Client: My target is an LprI family lysozyme inhibitor from Herbaspirillum: MKYLLAALIGMTGIPLQAYAGNSYCDSRQPNREVIACYKSGIEVHASQIKKNYQILMQSPKLSPQEKDALRKDQEAWINKVGQHCGSDVRCVHDAAKERNAYLYLRVHKS

My starting design is a 71-residue minibinder: QEEEIIEEALFLFDVFLDLLIAGNPKSTRSSFRDLAESIGKSIAKNNKVSSEEQIARLKKALEKRIKKRLQ

Computed backbone of the complex, before any changes:
């Protein structure tokens, strides 16, 4: 039952690499495969961030003021990550994973 | 080594441009330039890249991508 719930969550289009975190990618060899692993995870998390952000922006449950606040928050988050992480794909991956989880909860919180 | 840093910066910039455009396509030009500057400064700080030519090449490539994405 528990493994089926994990598989069902993955059926929303999120591959296992996105959930494996740092130990999965860090175990790849050679180092260019570690980088590729993080880039793939970033693409998955960014895709989910974009999807969930658009769901919230189209939601009748958010007021125009809440949507404006979310728009500003999204832009601030992107700039903060760019300033903090630069070209460090592991840094960006970890930030995107966190942001993806936050927006997922916002979409599914009733 | 420097080629890899630039390549990764461009990859990440493309990801973030897509997110910015999805968020607010009409008001993103200055935000794209701020992002490009932030990435450039972070790279120079964290990787001890002191070549002003390499930083200038990165900024030029980022500006080209901004122009392409806003069309």
């Amino acid at each position: 039952m528990k493994y089926l719930l994990a598989a069902l969550i993955g059926m929303t289009g999120i591959p296992l690499q996105a959930y494996a975190g740092n130990s999965y990618c860090d175990s790849r060899q050679p180092n260019r495969e570690v980088i590729a692993c993080y880039k793939s995870g970033i693409e998955v998390h960014a895709s989910q961030i974009k999807k969930n952000y658009q769901i919230l922006m189209q939601s009748p449950k958010l007021s125009p003021q809440e949507k404006d606040a979310l728009r500003k928050d999204q832009e601030a988050w992107i700039n903060k990550v760019g300033q903090h992480c630069g070209s460090d794909v592991r840094c960006v991956h970890d930030a995107a994973k966190e942001r993806n989880a936050y927006l997922y909860l916002r979409v599914h919180k009733s | 080594q420097e080629e890899e840093i630039i390549e990764e910066a461009l990859f990440l910039f493309d990801v973030f441009l897509d997110l910015l455009i999805a968020g607010n396509p009409k008001s993103t030009r200055s935000s794209f330039r701020d992002l490009a500057e932030s990435i450039g400064k972070s790279i120079a700080k964290n990787n001890k890249v002191s070549s002003e030519e390499q930083i200038a090449r990165l900024k030029k490539a980022l500006e080209k991508r901004i122009k392409k994405r806003l069309q």

How does it sit?

Consultant: Two binder helices lie against a mostly helical surface. On the first, Phe11, Leu12, Val15, Phe16 and Leu19 meet a hydrophobic patch that includes target Ile42, Ile78, Val89 and Val92, while Asp18 pairs with target Lys50. The second runs past target Gln83 to the loop at Gly86 and Ser87. All structures and binding outcomes here are computational estimates, and none has been measured.

Client: Binder Phe11 rests against target Lys39, Ile42 and Glu43. What would you expect from p.Phe11Leu?

Consultant: Expect much weaker binding. The mutant has no reliable modelled position on the target. The broad ring probably covers Ile42 and the neighbouring side-chain stems better than leucine can.

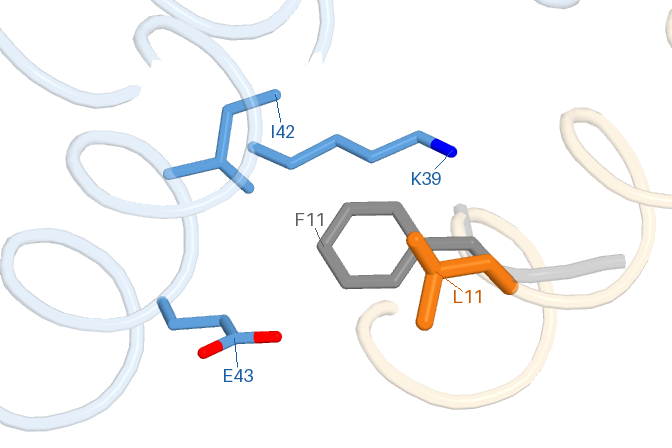
p.Phe11Leu near target Lys39, Ile42 and Glu43, with the old side chain gray, the new one orange and target residues blue. In every panel, a dashed line is a polar contact in that particular model; the discussion ignores those that don't recur across predictions.

Client: Binder Ser38 touches target Gln83. Verdict on p.Ser38His?

Consultant: Neutral, by prediction. Histidine touches the same glutamine, so its extra bulk apparently adds little. The starting design remains the current lead.

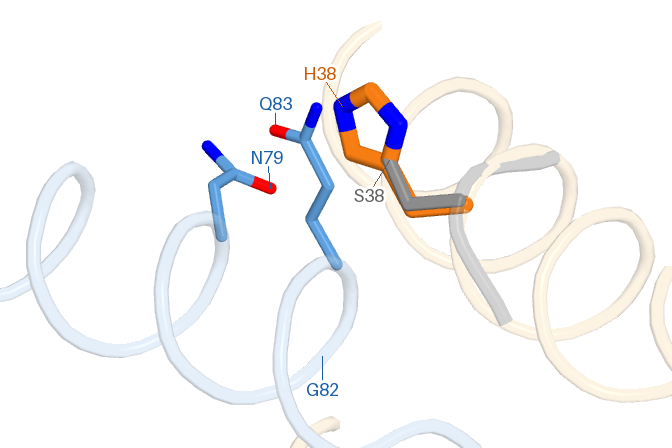
p.Ser38His with target Asn79, Gly82 and Gln83.

Client: Binder Ala22 sits against target Lys50. How would you classify binding after p.Ala22Thr?

Consultant: Essentially unchanged in the predictions. Threonine keeps Lys50 and also reaches target Gln54. There seems to be room for it, but it is not carried forward.

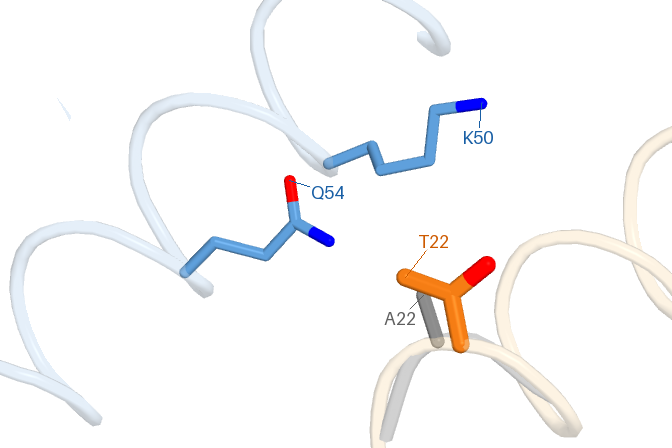
p.Ala22Thr beside target Lys50 and Gln54.

Client: Binder Ala9 grazes target Ser87, Leu12 meets Ser87, Val89 and Val92, and Ala22 meets Lys50. Briefly: p.Ala9Ser + p.Leu12Met + p.Ala22Gly and binding?

Consultant: They are predicted to impair it. Ser9 still grazes Ser87 and Met12 adds target Ile42, but Gly22 leaves Lys50, and binder Glu8 loses target Ile35 and Val89. Glycine may loosen the helix, though no single mutation can be blamed.

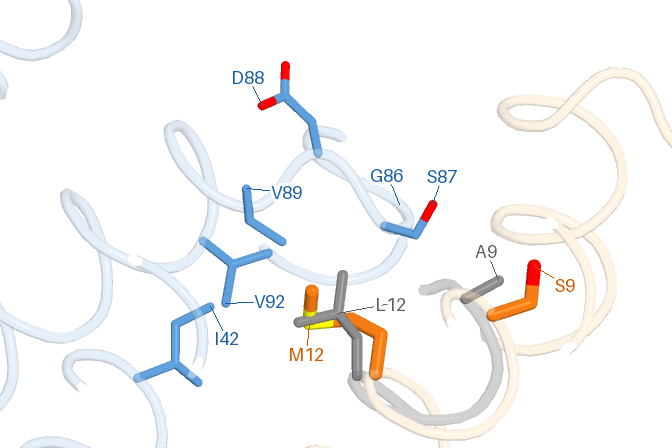
p.Leu12Met and p.Ala9Ser near target Ile42, Ser87, Val89 and Val92.

Client: Back to the binder's ring against target Lys39, Ile42 and Glu43. What should I expect from p.Phe11Glu?

Consultant: Much weaker binding, likely, and no dependable pose emerges. Glutamate could in principle pair with Lys39, but it probably strips the cover from Ile42 and repels Glu43.

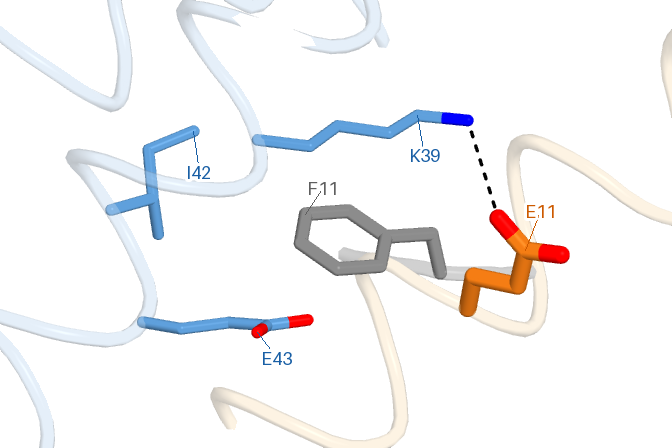
p.Phe11Glu with target Lys39, Ile42 and Glu43.

Client: Binder Phe16 contacts target Ile78, Val81 and Val92. Your verdict on p.Phe16Leu?

Consultant: Beneficial, as modelled, and this becomes the current lead. Leucine keeps Ile78 and Val81 but gives up Val92. Binder Leu19 now reaches target Trp77, and Ala22 gains a backbone hydrogen bond with target Gln54. A smaller hydrophobic side chain may let the helix settle better.

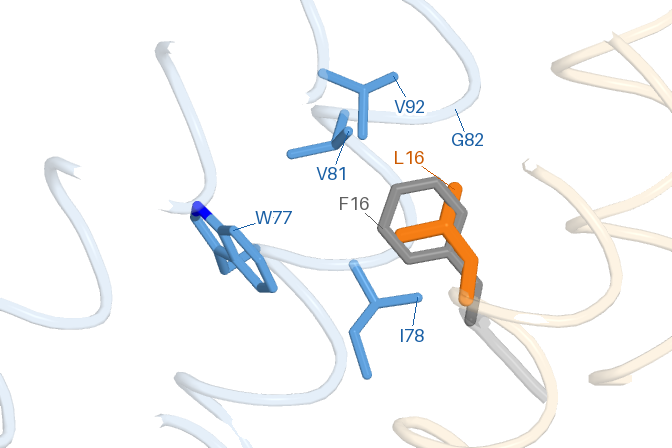
p.Phe16Leu among target Trp77, Ile78, Val81 and Val92.

Client: Binder Leu20 touches target Glu75 and Ile78, Gly23 makes a backbone hydrogen bond with Tyr53, and Ser42 bonds to the backbone of Gln83 and Gly86. Is binding increased, decreased or unchanged by p.Leu20Ser + p.Gly23Trp + p.Ser42Gln?

Consultant: Sharply decreased, by prediction. Trp23 keeps the bond and spreads over target Tyr53, Arg71, Gln74 and Glu75. However, Ser20 only brushes Ile78, Gln42 loses serine's hydrogen bonds, and binder Asn24 leaves Arg71. Lost bonds or tryptophan's bulk could be responsible.

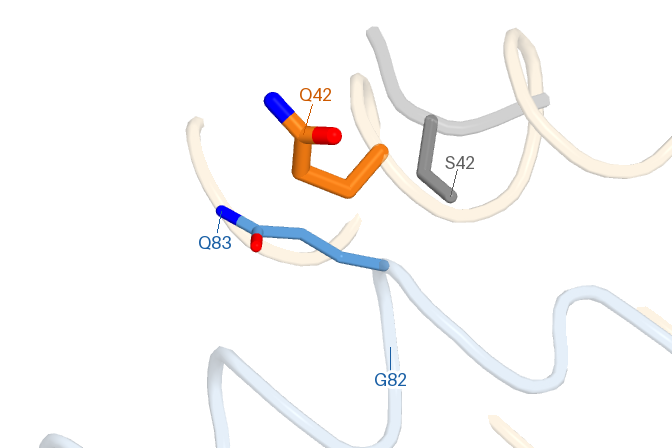
p.Ser42Gln by target Gly82 and Gln83, with the old binder superimposed on the new pose.

Client: In the current lead, binder Phe11 still meets target Lys39, Ile42 and Glu43. In brief, p.Phe11Leu on this background?

Consultant: It impairs predicted binding. This time there is a pose, in which leucine retains only Lys39. That supports the idea that the ring is needed to span Ile42 and Glu43.

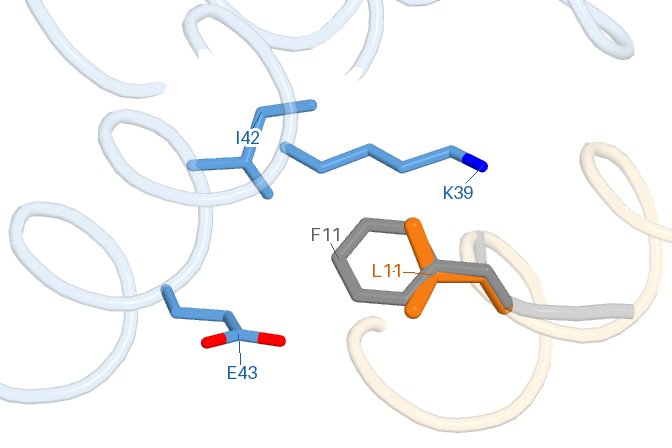
p.Phe11Leu in the Leu16 design, with target Lys39, Ile42 and Glu43.

Client: Binder Ile5 skims target Ser87, and Leu16 meets Ile78 and Val81. What would you expect from p.Ile5Leu + p.Leu16Ile?

Consultant: Expect far weaker binding. Leu5 stays marginal, Ile16 loses Val81, and binder Leu35 comes off Ile78. New hydrogen bonds to target Gln83 and Ser87 do not compensate. I suspect isoleucine's branching near the backbone fits poorly at 16, although that mutation is not isolated.

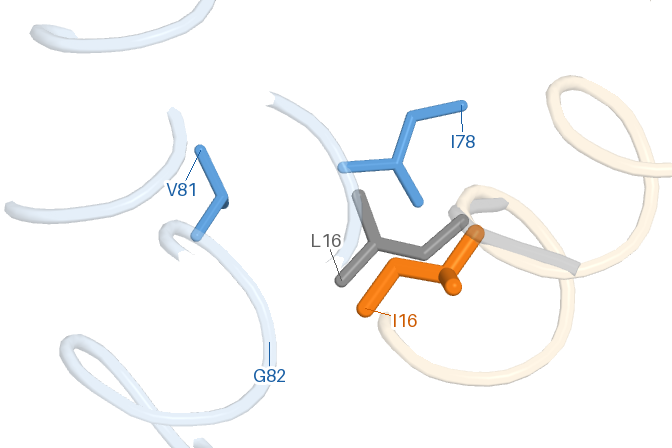
p.Leu16Ile near target Ile78, Val81 and Gly82.

Client: Binder Asp18 forms a salt bridge with target Lys50. Verdict on p.Asp18Pro?

Consultant: Strongly detrimental in the model. Proline holds no lasting contact, and binder Glu8 and Leu12 both lose target Val89. Besides removing the charge, proline lacks the backbone NH a helix needs, so distortion probably contributes.

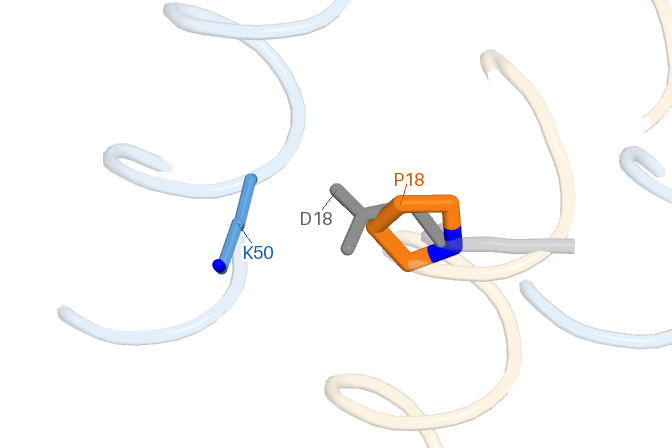
p.Asp18Pro opposite target Lys50.

Client: Binder Glu8 lies against target Ile35 and Val89, Ala9 grazes Ser87, and Leu35 meets Ile78. How do you classify p.Glu8Asn + p.Ala9Ser + p.Leu35His?

Consultant: Predicted binding is decreased. Asn8 gains a hydrogen bond to target Lys39 but loses Ile35, Ser9 stays marginal, and His35 leaves Ile78, only skimming target Glu75 and Asn79. Trading nonpolar contact for polar groups may be the shared cost.

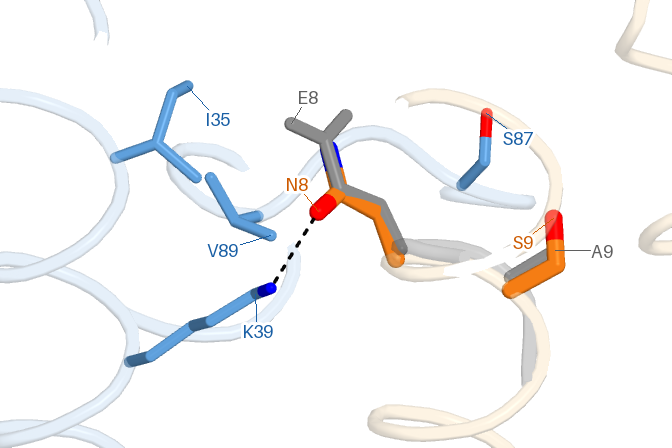
p.Glu8Asn and p.Ala9Ser with target Ile35, Lys39, Ser87 and Val89.

Client: Binder Leu12 meets target Ser87, Val89 and Val92, Ser38 touches Gln83, and Ile43 touches Gly86 and Ser87. Briefly: p.Leu12Ile + p.Ser38Ile + p.Ile43Val?

Consultant: They improve predicted binding, and all three enter the current lead. Ile12 and Val43 keep the same partners, while Ile38 extends to target Asn79 and Gly82. Binder Asn47 gains a hydrogen bond to Ser87, though Ile39 loses Gly86. The second helix may fit more snugly, but the credit belongs to the set.

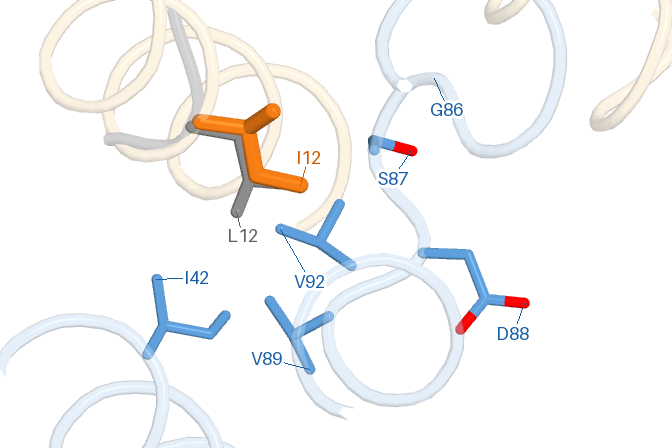
p.Leu12Ile beside target Ser87, Asp88, Val89 and Val92.

Client: Binder Leu16 and Leu35 both touch target Ile78, and Leu16 also meets Val81. What do you expect from p.Leu16Glu + p.Leu35Glu?

Consultant: Expect much weaker binding, with no trustworthy placement on the target. Burying carboxylates against this hydrophobic patch is probably costly, and could upset the binder's own fold.

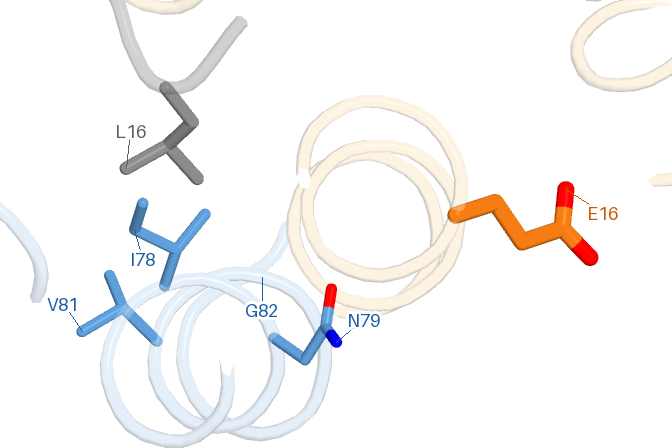
p.Leu16Glu near target Ile78, Asn79, Val81 and Gly82, with the mutant overlaid on the earlier design's pose.

Client: Binder Glu8 meets target Ile35 and Val89, Phe11 spans Lys39, Ile42 and Glu43, and loop residue Asn24 touches Arg71. Verdict on p.Glu8Lys + p.Phe11Gln + p.Asn24Arg?

Consultant: Predicted to be very detrimental. Lys8 keeps its partners and Arg24 swaps Arg71 for a salt bridge with target Glu75, but Gln11 holds only Lys39. The backbone bonds to target Tyr53 and Gln54 also disappear. Given the earlier mutants, losing the ring is a likely contributor.

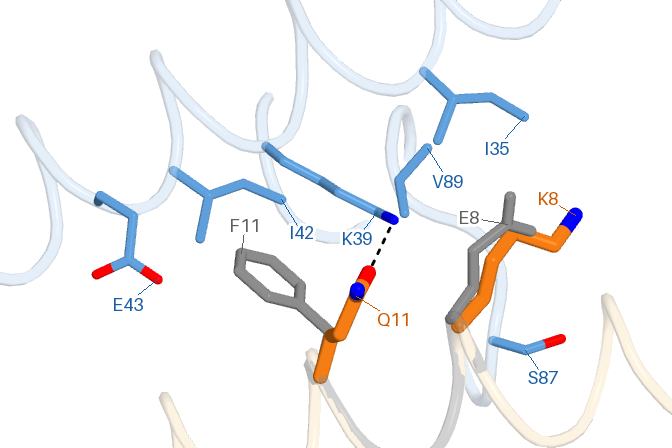
p.Glu8Lys and p.Phe11Gln with target Ile35, Lys39, Ile42, Glu43 and Val89.

Client: Binder Ile5 only skims target Ser87. Increased, decreased or unchanged binding with p.Ile5Tyr?

Consultant: About unchanged, as computed, so the current lead stands. Tyrosine is equally peripheral, which probably explains the tolerance. Binder Glu8 gains a salt bridge with target Lys39, to no evident benefit.

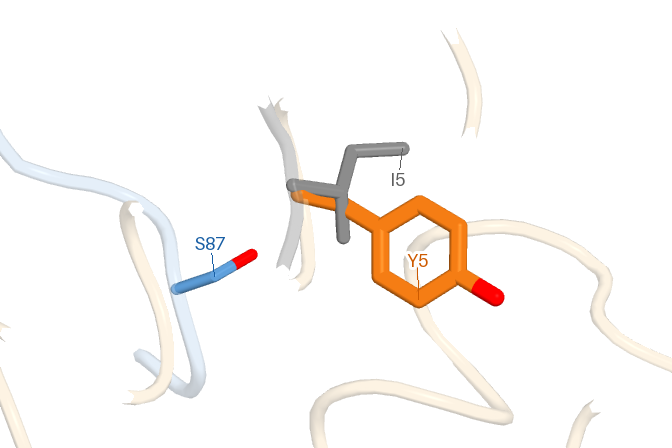
p.Ile5Tyr near target Ser87.

Client: Binder Leu20 lies against target Glu75 and Ile78. In short, p.Leu20Gly and binding?

Consultant: No appreciable effect is predicted, and the current lead keeps leucine. Glycine hardly reaches Ile78, and binder Val43 loses target Ser87. The contacts don't explain this tolerance, but it suggests Ser20 was not the main problem in the earlier triple mutant.

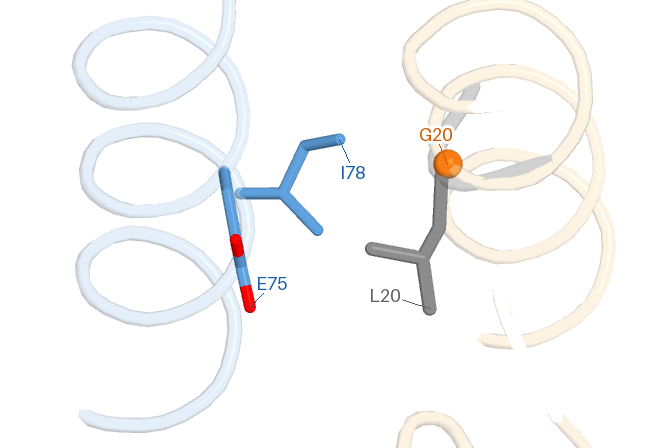
p.Leu20Gly beside target Glu75 and Ile78.

Client: Binder Ala22 touches target Lys50 and makes a backbone bond with Gln54, while Ile39 touches Gly82. What would you expect from p.Ala22Thr + p.Ile39Gln?

Consultant: Expect stronger binding, probably, and both join the current lead. Thr22 preserves alanine's contacts. Gln39 keeps Gly82 and hydrogen-bonds to the backbone of target Gly86, although binder Leu19 loses target Ala46 and Ile49. Threonine alone looked neutral, which points toward glutamine, but that was on a different background.

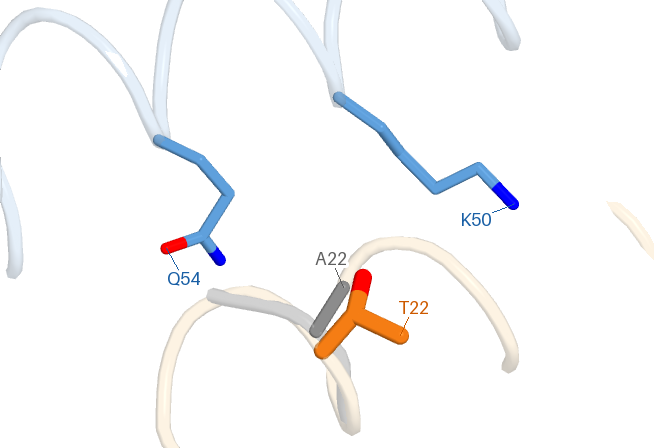
p.Ala22Thr with target Lys50 and Gln54.

Client: Binder Asn24 rests against target Arg71. Verdict on p.Asn24Tyr?

Consultant: Detrimental, by prediction, so asparagine stays. Tyrosine scarcely meets Arg71, and the contacts gained by binder Leu19 and Thr22 do not offset that. The loop may suit a compact residue better.

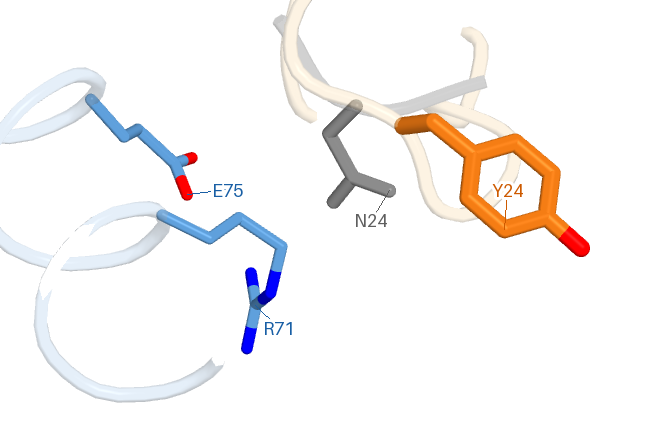
p.Asn24Tyr near target Arg71 and Glu75.

Client: Which design is best overall?

Consultant: The one carrying p.Leu12Ile + p.Phe16Leu + p.Ala22Thr + p.Ser38Ile + p.Ile39Gln + p.Ile43Val. It is predicted to bind far better than the start, with a confidently modelled interface.

Its sequence is: QEEEIIEEALFIFDVLLDLLITGNPKSTRSSFRDLAEIQGKSVAKNNKVSSEEQIARLKKALEKRIKKRLQ

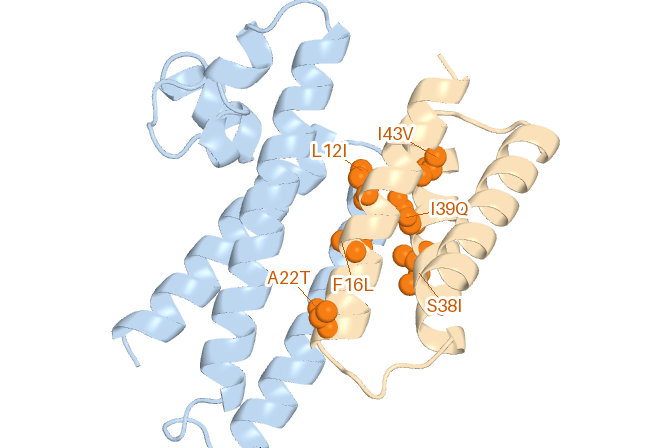
The final complex, with the target pale blue, the binder pale orange and side chains that differ from the start shown as orange spheres.

Client: So what does this target want from a binder?

Consultant: The predictions favor a well-fitted hydrophobic face on the first helix. That means phenylalanine at binder position 11 over target Ile42, leucine at 16 against Ile78 and Val81, and an aliphatic residue at 12 against Val89 and Val92. Binder Val15, Leu19 and Leu35 complete that surface in the best design, though none is tested alone.

Around it, they favor binder Asp18 in an unbroken helix facing target Lys50, a compact Asn24 by Arg71, and backbone bonds to Tyr53 and Gln54. On the second helix, the favored combination has binder Ile38 and Val43 for packing, with Gln39, Ser42 and Asn47 hydrogen-bonding along target Gln83, Gly86 and Ser87. Binder positions 5 and 20 appear tolerant.

The predictions argue against replacing the ring at 11, putting charges against target Ile78, placing proline in the first helix, or adding bulk at 24. Extra contacts do not necessarily help, especially when they come at the expense of the hydrophobic fit.